Researcher: The target is DNA-directed RNA polymerase from a Micrarchaeota archaeon, possibly one domain of it: MSLVYRVVEVEEYVRIPPSMLKMNKEEAVKEVLISQYKNKYTDAFGLVLDIIDIKVEQENVIVINDPKIYFKTRFKILSFTIDRREVMLGIVKDIVDYGAFVLIGPFEGLVNIAQISDEKFTFNKEKKRLENADKTKTVEIGDKLYVKVGTVSMRDGPAKAKISLSCRGPGLGNLKWIEEIQTPKNSKKGRSK

The starting minibinder is: MIRTYPINRVFVMKDGKVELYSLSDDVENEGMSEEELKRKYGDLLRKFSFNEYDFYVLIDLRR

Co-folded model of the target and the binder:
């Protein structure tokens, strides 16, 4: 199972600027850690969403040949990691002519219209949805999709991450299609009820 | 880094109502308001915001 949201416990020497030495020690460390970590994406932590449970274990640590002042600190990082190897659950946020914008955790990705299904889909502007030829399958705002992450680009920061997604292949697609596939296999037999 | 704890439940707000996200089979909380979530889970609930969304994370590290 993927560990997309997690809490990571960390012990670290945190450098405290001299101007902050008059502050409450936990408040000073929190300000530094928030500036250093929050809303940044790294391989070690993924996207850091919050810093919690800060405990200063040792104040005013002086390191040999280093004139800076450190607090030895234990804290927890709340994080989210994009897992390119796992199926993820997404919620359709918006639909445009070239695809669907899908919320995956705190990130937004795009399912290109060619990646919705092995079937061809087209955009219905009036109903603001994607649909196949006979309209038996649709994608609408609010639908839940099983998706797989393709490419991830964070050149402009994690808030503006560009993420490609796919719904093509086994186990992917709109959750409502899975339910419909199980129910209407007899629709061609023309029952009049 | 000392230890890593998985998070089992995250709630995403849309239009003031909970949509279940990280555990799709947890339907009992769907549609709840922020007030209802806080009443049910109390101090175990942590709120954060990213972009235009509010996320509510249930953090129970006692296991």
């Amino acid at each position: 199972m993927s560990l997309v949201y997690r809490v990571v416990e960390v012990e670290e020497y945190v450098r405290i600027p001299p101007s902050m030495l008059k502050m409450n020690k936990e408040e000073a460390v929190k300000e530094v850690l928030i500036s250093q970590y929050k809303n940044k994406y790294t391989d070690a932590f993924g996207l850091v969403l919050d810093i919690i449970d800060i405990k200063v274990e040792q104040e005013n640590v002086i390191v040999i040949n280093d004139p800076k002042i450190y607090f030895k600190t234990r804290f927890k990082i709340l994080s989210f990691t994009i897992d390119r190897r796992e199926v993820m659950l997404g919620i359709v946020k918006d639909i445009v002519d070239y695809g669907a914008f899908v919320l995956i955790g705190p990130f937004e990705g795009l399912v290109n219209i060619a990646q919705i299904s092995d079937e061809k889909f087209t955009f219905n502007k009036e109903k603001k949805r994607l649909e196949n030829a006979d309209k038996t399958k649709t994608v609408e705002i609010g639908d839940k999709l099983y998706v797989k992450v393709g490419t991830v680009s964070m050149r402009d920061g994690p808030a503006k991450a560009k993420i490609s997604l796919s719904c093509r292949g086994p186990g992917l697609g709109n959750l409502k299609w899975i339910e419909e596939i199980q129910t209407p296999k007899n629709s061609k037999k023309g029952r009049s009820k | 880094m000392i230890r890593t704890y998985p998070i089992n439940r995250v709630f995403v707000m849309k239009d003031g109502k909970v949509e279940l996200y990280s555990l799709s089979d947890d339907v009992e909380n769907e549609g709840m308001s922020e007030e209802e979530l806080k009443r049910k889970y109390g101090d175990l609930l942590r709120k954060f915001s990213f972009n235009e969304y509010d996320f509510y994370v249930l953090i129970d590290l006692r296991r």

Modeller: All structures and binding outcomes here are computed, not measured.

Researcher: The first candidate changes L to S at position 23 and F to M at position 50. Binder L23 has no steady contact, while F50 rests against target N39, L47, P106, P158 and A159. Would swapping it in improve predicted binding?

Modeller: No, it's a lateral change, so the starting design remains the parent. M50 keeps only target P106, but binder I2 reaches target R74 and binder N51 hydrogen-bonds to P106's backbone, perhaps compensating.

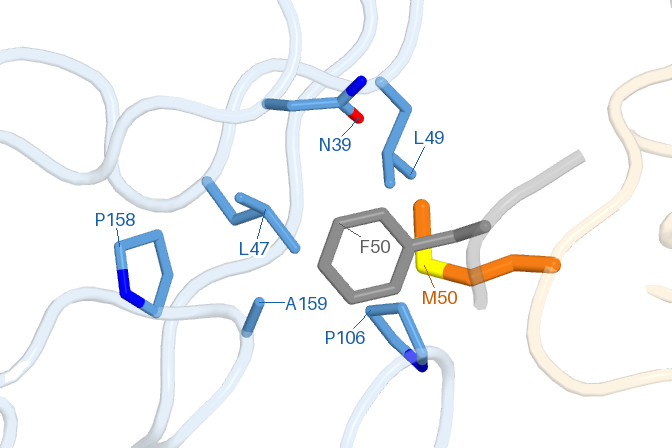
F to M at position 50, old side chain gray and new orange, with target residues including L47 and P106 in blue. Here and below, any dashes link polar atoms that lie close in one sampled model; the text goes by what most predictions agree on, which may be fewer bonds.

Researcher: Take M to R at position 1, R to E at 3 and E to L at 19. Binder M1 touches target V8 and F45, R3 makes backbone and salt-bridge contacts with target E9, and E19 has no regular partner. Is predicted binding stronger or weaker?

Modeller: Weaker, it seems, with no reliable bound arrangement. Placing a negative charge beside target E9 may cause repulsion, though that mutation isn't isolated.

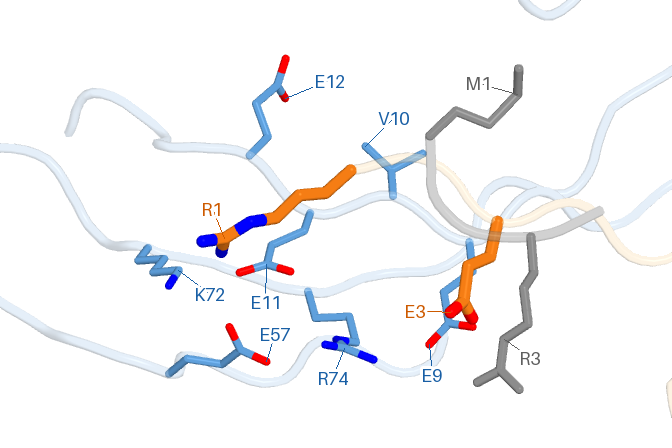
M to R at position 1 and R to E at 3, overlaid on the parent's pose near target E9, E11 and R74.

Researcher: What's the verdict on I to F at position 7, S to Y at 24 and I to V at 59? Binder I7 pairs with target Y5's backbone and touches Y5, R6 and V7. Binder I59 grazes target I52, and S24 lacks steady contact.

Modeller: Unfavourable, with weaker predicted binding and an uncertain placement. Phenylalanine might crowd the strand pairing, but the other mutations could contribute.

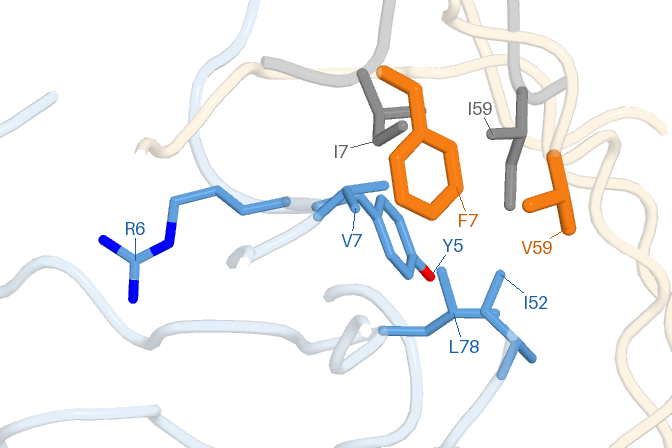
I to F at position 7 and I to V at 59, with target Y5, V7 and I52.

Researcher: Could Y to V at position 21 with F to L at 50 boost predicted binding? Binder Y21 brushes target L89 and I91, and F50 occupies the patch around target P106.

Modeller: No, it likely reduces binding, and no convincing complex is predicted. Either smaller side chain might leave a packing gap.

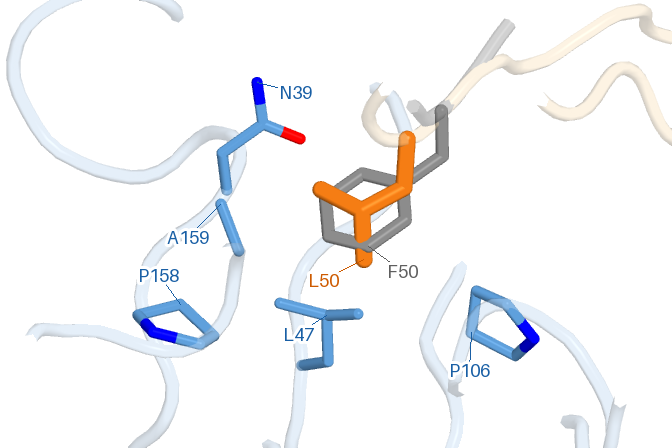
F to L at position 50, with target L47, P106 and P158.

Researcher: Would E to D at position 30 with E to Q at 52 hurt the modelled grip? Both sit in binder loops, where E30 has no steady partner and E52 salt-bridges target K93.

Modeller: No, binding is expected to hold steady. The bridge disappears, as does binder P6's contact with target L3, while binder F50 gains target F107. That bridge appears dispensable.

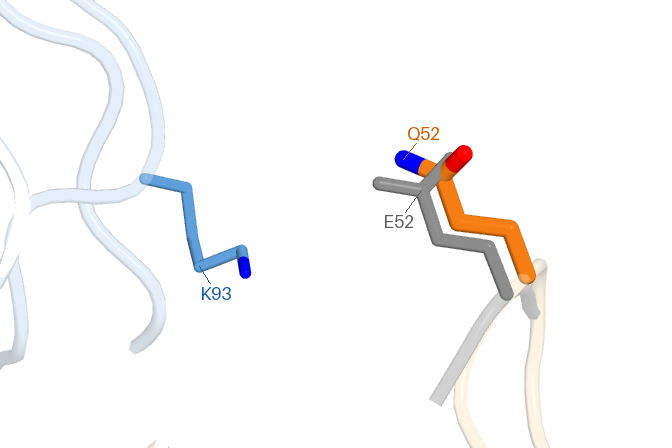
E to Q at position 52, with target K93.

Researcher: Consider F to M at position 50 alone, replacing the ring beside target L47 and P106. Would that improve on the parent?

Modeller: No, the prediction is a lateral change. M50 retains those partners, binder N51 bonds to target P106's backbone, and the contacts with target L3 and K93 through binder P6 and E52 lapse. Flexible, nonpolar methionine seems an adequate substitute.

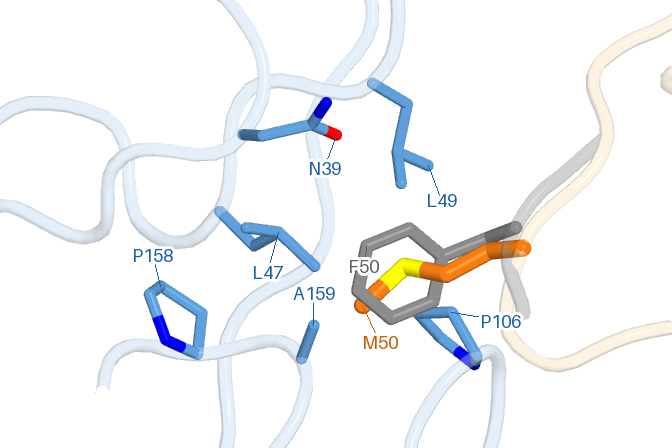
F to M at position 50, with target N39, L47 and P106.

Researcher: Take I to V at position 2, P to V at 6 and F to H at 55. Binder I2 pairs with target E9 and touches E11, P6 meets target L3, and F55 covers target G105 and P106. Stronger or weaker in the predictions?

Modeller: Far weaker, it seems, without a dependable docking position. Polar histidine may suit that nonpolar patch poorly, or the valines may disturb the binder's first strand.

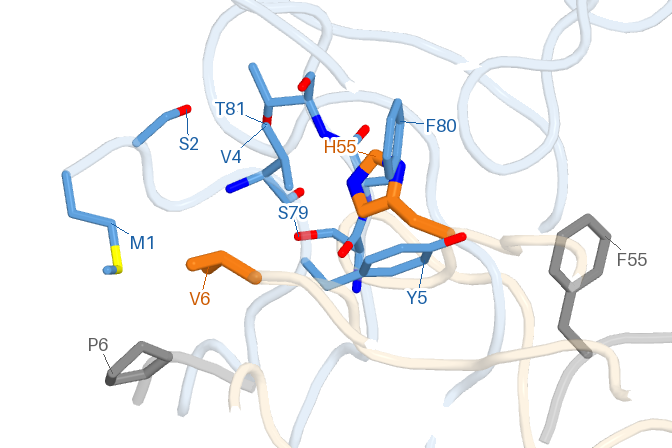
F to H at position 55 and P to V at 6, overlaid on the parent's pose near target V4, Y5 and F80.

Researcher: What's the verdict on Y to F at position 41 and E to I at 52? Binder Y41, in the helix, lacks steady target contact, while E52 bridges to target K93.

Modeller: Very unfavourable, with much weaker predicted binding and no settled pose. The glutamine candidate tolerates losing that bridge, so I suspect isoleucine in this loop or the missing tyrosine hydroxyl.

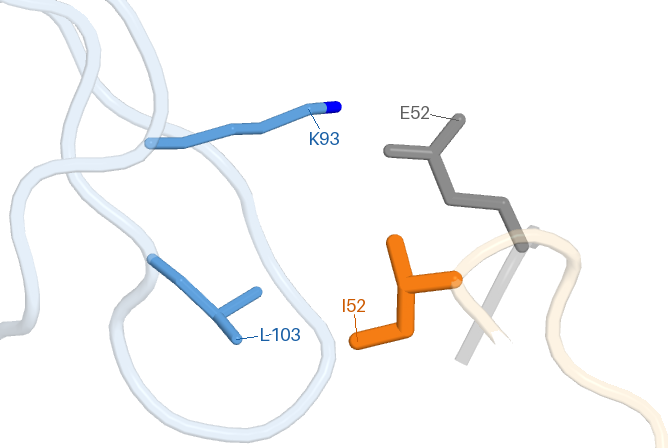
E to I at position 52, overlaid on the parent's pose near target K93 and L103.

Researcher: Could Y to W at position 5, L to S at 23 and F to M at 50 boost predicted binding? Binder Y5 pairs with and leans on target V7, L23 has no regular partner, and F50 sits against target P106 and its surroundings.

Modeller: Yes, predicted binding rises, and this becomes the parent. W5 keeps the backbone bond and extends to target E9 and K76. Binder E19 and L20 gain target K144 and L89, respectively, though F48 loses target L78. The other two mutations are neutral together, so tryptophan's broader ring probably makes the difference.

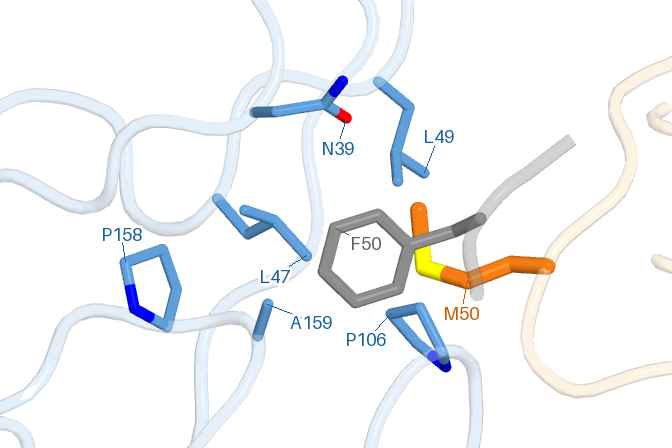
F to M at position 50, with target L47, L49 and P106.

Researcher: Would F to I at position 48 hurt the modelled grip? Binder F48, on the fourth strand, touches target L49.

Modeller: Yes, it weakens predicted binding. I48 meets target D50 and L78 instead, and binder L61 loses target V7. A flat ring may cover target L49 better than a branched side chain.

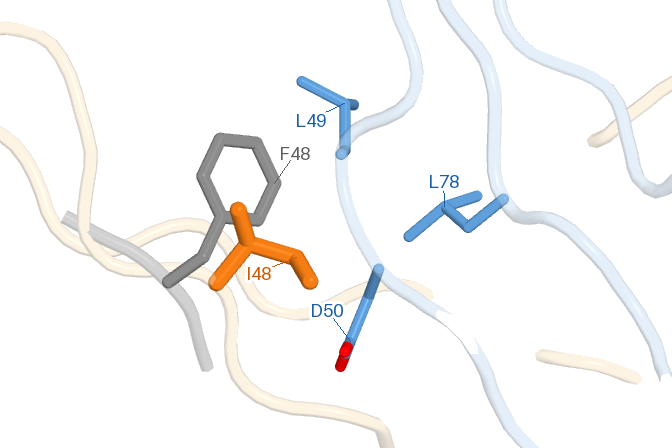
F to I at position 48, with target L49, D50 and L78.

Researcher: Binder L20, on the third strand, lies against target L89, G90, I91 and K144. Would L to M at position 20 improve on the parent?

Modeller: Yes, a predicted improvement, and it carries forward. M20 keeps all but G90, while binder M1, E19 and M50 gain target A44, I91 and L47, respectively. Methionine's flexibility may let the surfaces settle together.

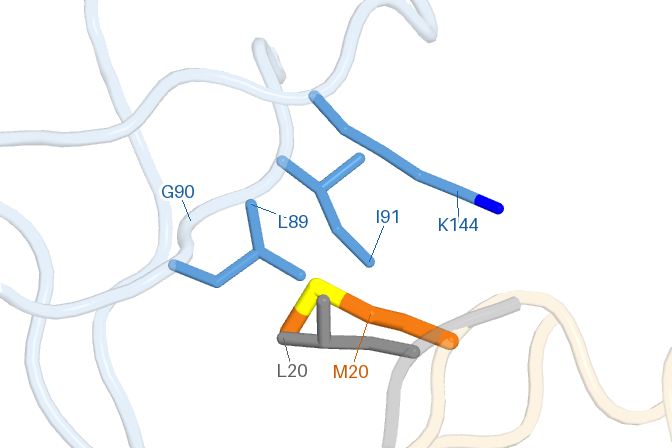
L to M at position 20, with target L89, I91 and K144.

Researcher: Take N to F at position 29 and I to P at 59, both in binder loops. N29 has no steady contact, and I59 now touches target V7, I52 and L78. Is predicted binding stronger or weaker?

Modeller: Stronger, it seems, so both join the parent. P59 keeps target I52 and L78, while F29 finds no regular partner. Binder T4 trades target R6 for V8 and a hydrogen bond to V7's backbone. Proline might stiffen its loop usefully, but neither mutation is isolated.

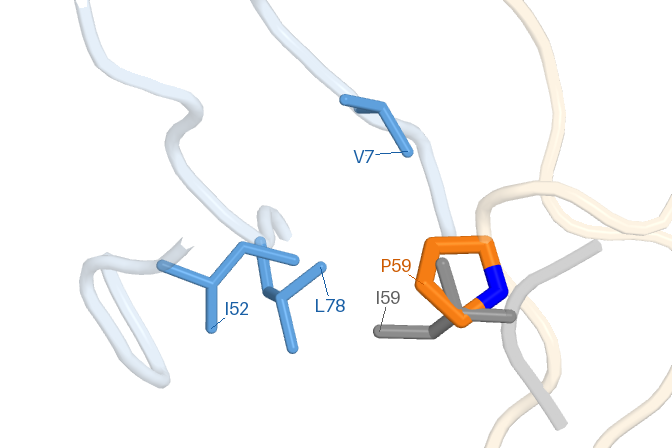
I to P at position 59, with target V7, I52 and L78.

Researcher: What's the verdict on S to K at position 22 and E to D at 28? Neither binder residue consistently touches the target in this parent.

Modeller: Neutral. Predicted binding is about unchanged, and the parent stays. K22 only skims target S2, probably adding little, while binder M20 loses target K144 and binder Y53 loses target K93.

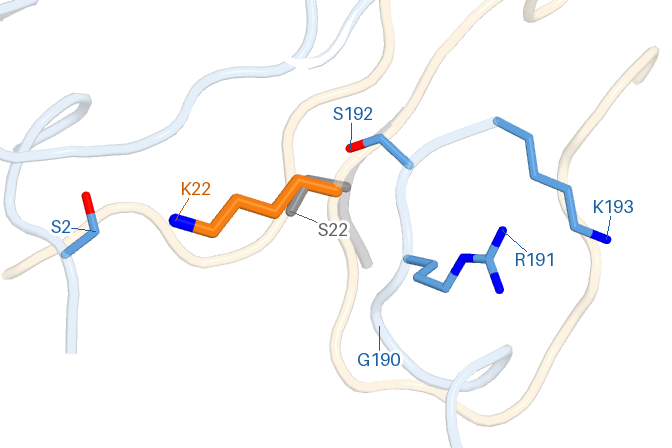
S to K at position 22, with target S2 and G190 through K193.

Researcher: Could P to N at position 6 with R to N at 9 boost predicted binding? Binder P6 now grazes target Y5 and R6, and R9 lacks steady contact.

Modeller: Yes, a boost is expected, and both carry forward. N6 lightly brushes target S2, L3, Y5 and R6, while N9 remains unengaged. Binder V10 gains target M1, and binder T4 returns to target R6, giving up V7 and V8. These shifts don't clearly explain the gain.

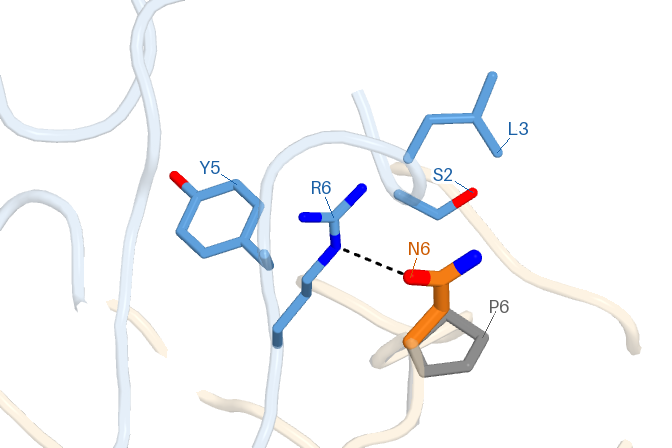
P to N at position 6, with target S2, L3, Y5 and R6.

Researcher: Would M to I at position 1 with N to L at 8 hurt the modelled grip? Binder M1 touches target V8, and N8 just reaches target S2.

Modeller: Yes, predicted binding weakens greatly. I1 adds target F45, but L8 has no steady partner, binder I7 loses its backbone bond to target Y5, and binder V10 loses target M1. The loop after the first strand may change shape, fraying the pairing.

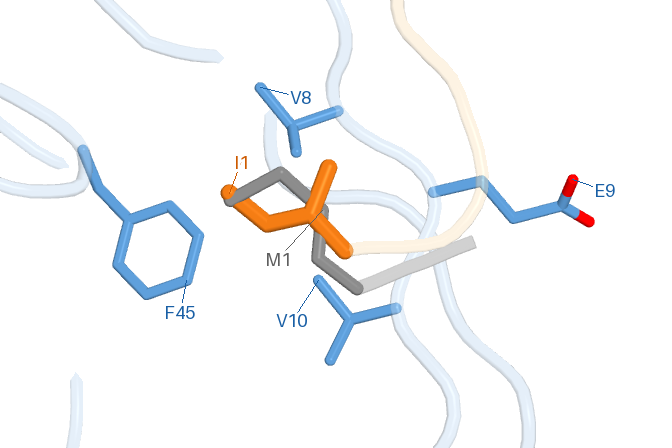
M to I at position 1, with target V8 and F45.

Researcher: Consider F to Y at position 48 and Y to R at 53. Binder F48 meets target L49, and Y53 lies across target I91, K93 and L103. Would this swap improve on the parent?

Modeller: No, a large predicted setback, leaving the placement unresolved. Arginine could repel target K93, and the added hydroxyl may fit poorly beside target L49.

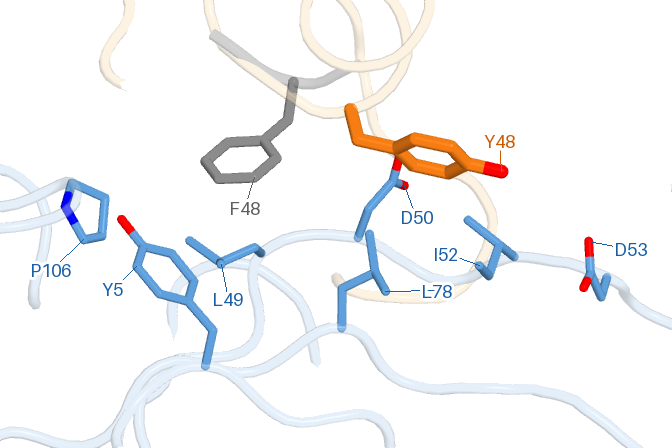
F to Y at position 48, overlaid on the parent's pose near target L49, D50 and L78.

Researcher: Take W to D at position 5, Y to Q at 53 and P to S at 59. Binder W5 contacts target V7 and K76, Y53 covers target I91, K93 and L103, and P59 meets target I52 and L78. Stronger or weaker in the predictions?

Modeller: Much weaker, it seems, with no trustworthy complex. Each mutation puts a polar side chain at a packing position, plausibly stripping away hydrophobic contact, though their shares can't be separated.

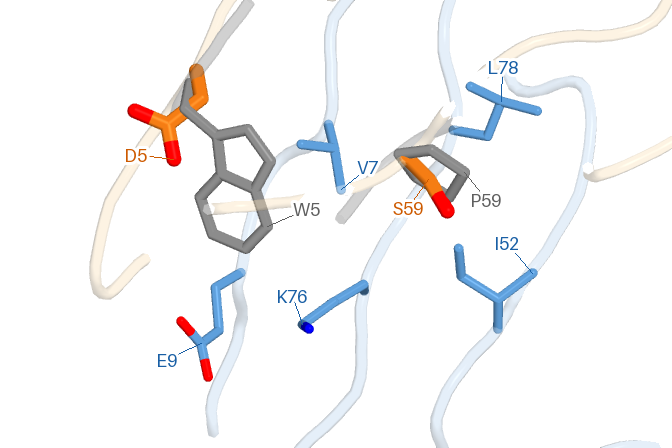
W to D at position 5 and P to S at 59, with target V7, I52, K76 and L78.

Researcher: Which design is best overall?

Modeller: The one combining Y to W at position 5, P to N at 6, R to N at 9, L to M at 20, L to S at 23, N to F at 29, F to M at 50 and I to P at 59. It has a confidently modelled interface and far better predicted binding than the start: MIRTWNINNVFVMKDGKVEMYSSSDDVEFEGMSEEELKRKYGDLLRKFSMNEYDFYVLPDLRR

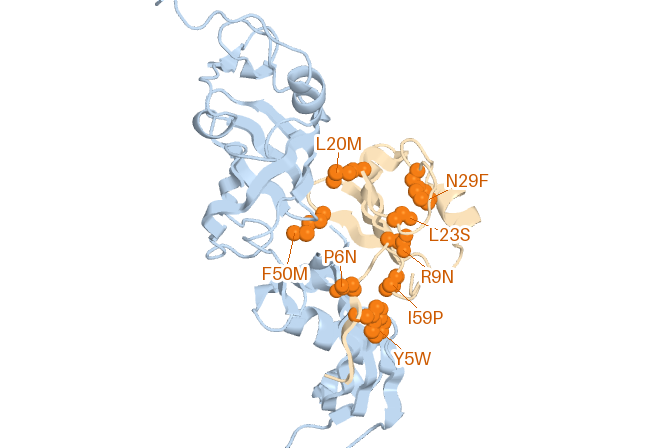
The whole final complex, with the target pale blue, the binder pale orange and side chains that differ from the start as orange spheres.

Researcher: What does this target want from a binder?

Modeller: The predictions favour backbone pairing from binder positions 2, 3, 5 and 7 to target E9, V7 and Y5, with arginine at 3 complementing target E9 and tryptophan at 5 spanning target V7 and K76.

They also favour broad nonpolar packing: methionine at 20 against target L89 and I91, phenylalanine at 48 against target L49, and methionine or phenylalanine at 50 against target P106. The best design keeps aromatic rings at 53 and 55 around target L103, and proline at 59 beside target I52 and L78. The salt bridge to target K93 appears optional.

They disfavour isoleucine at 48. Less certainly, because those mutations come in groups, they argue against reversing the charge at 3, disturbing the loop at 7 and 8, and putting more polar side chains at the packing positions.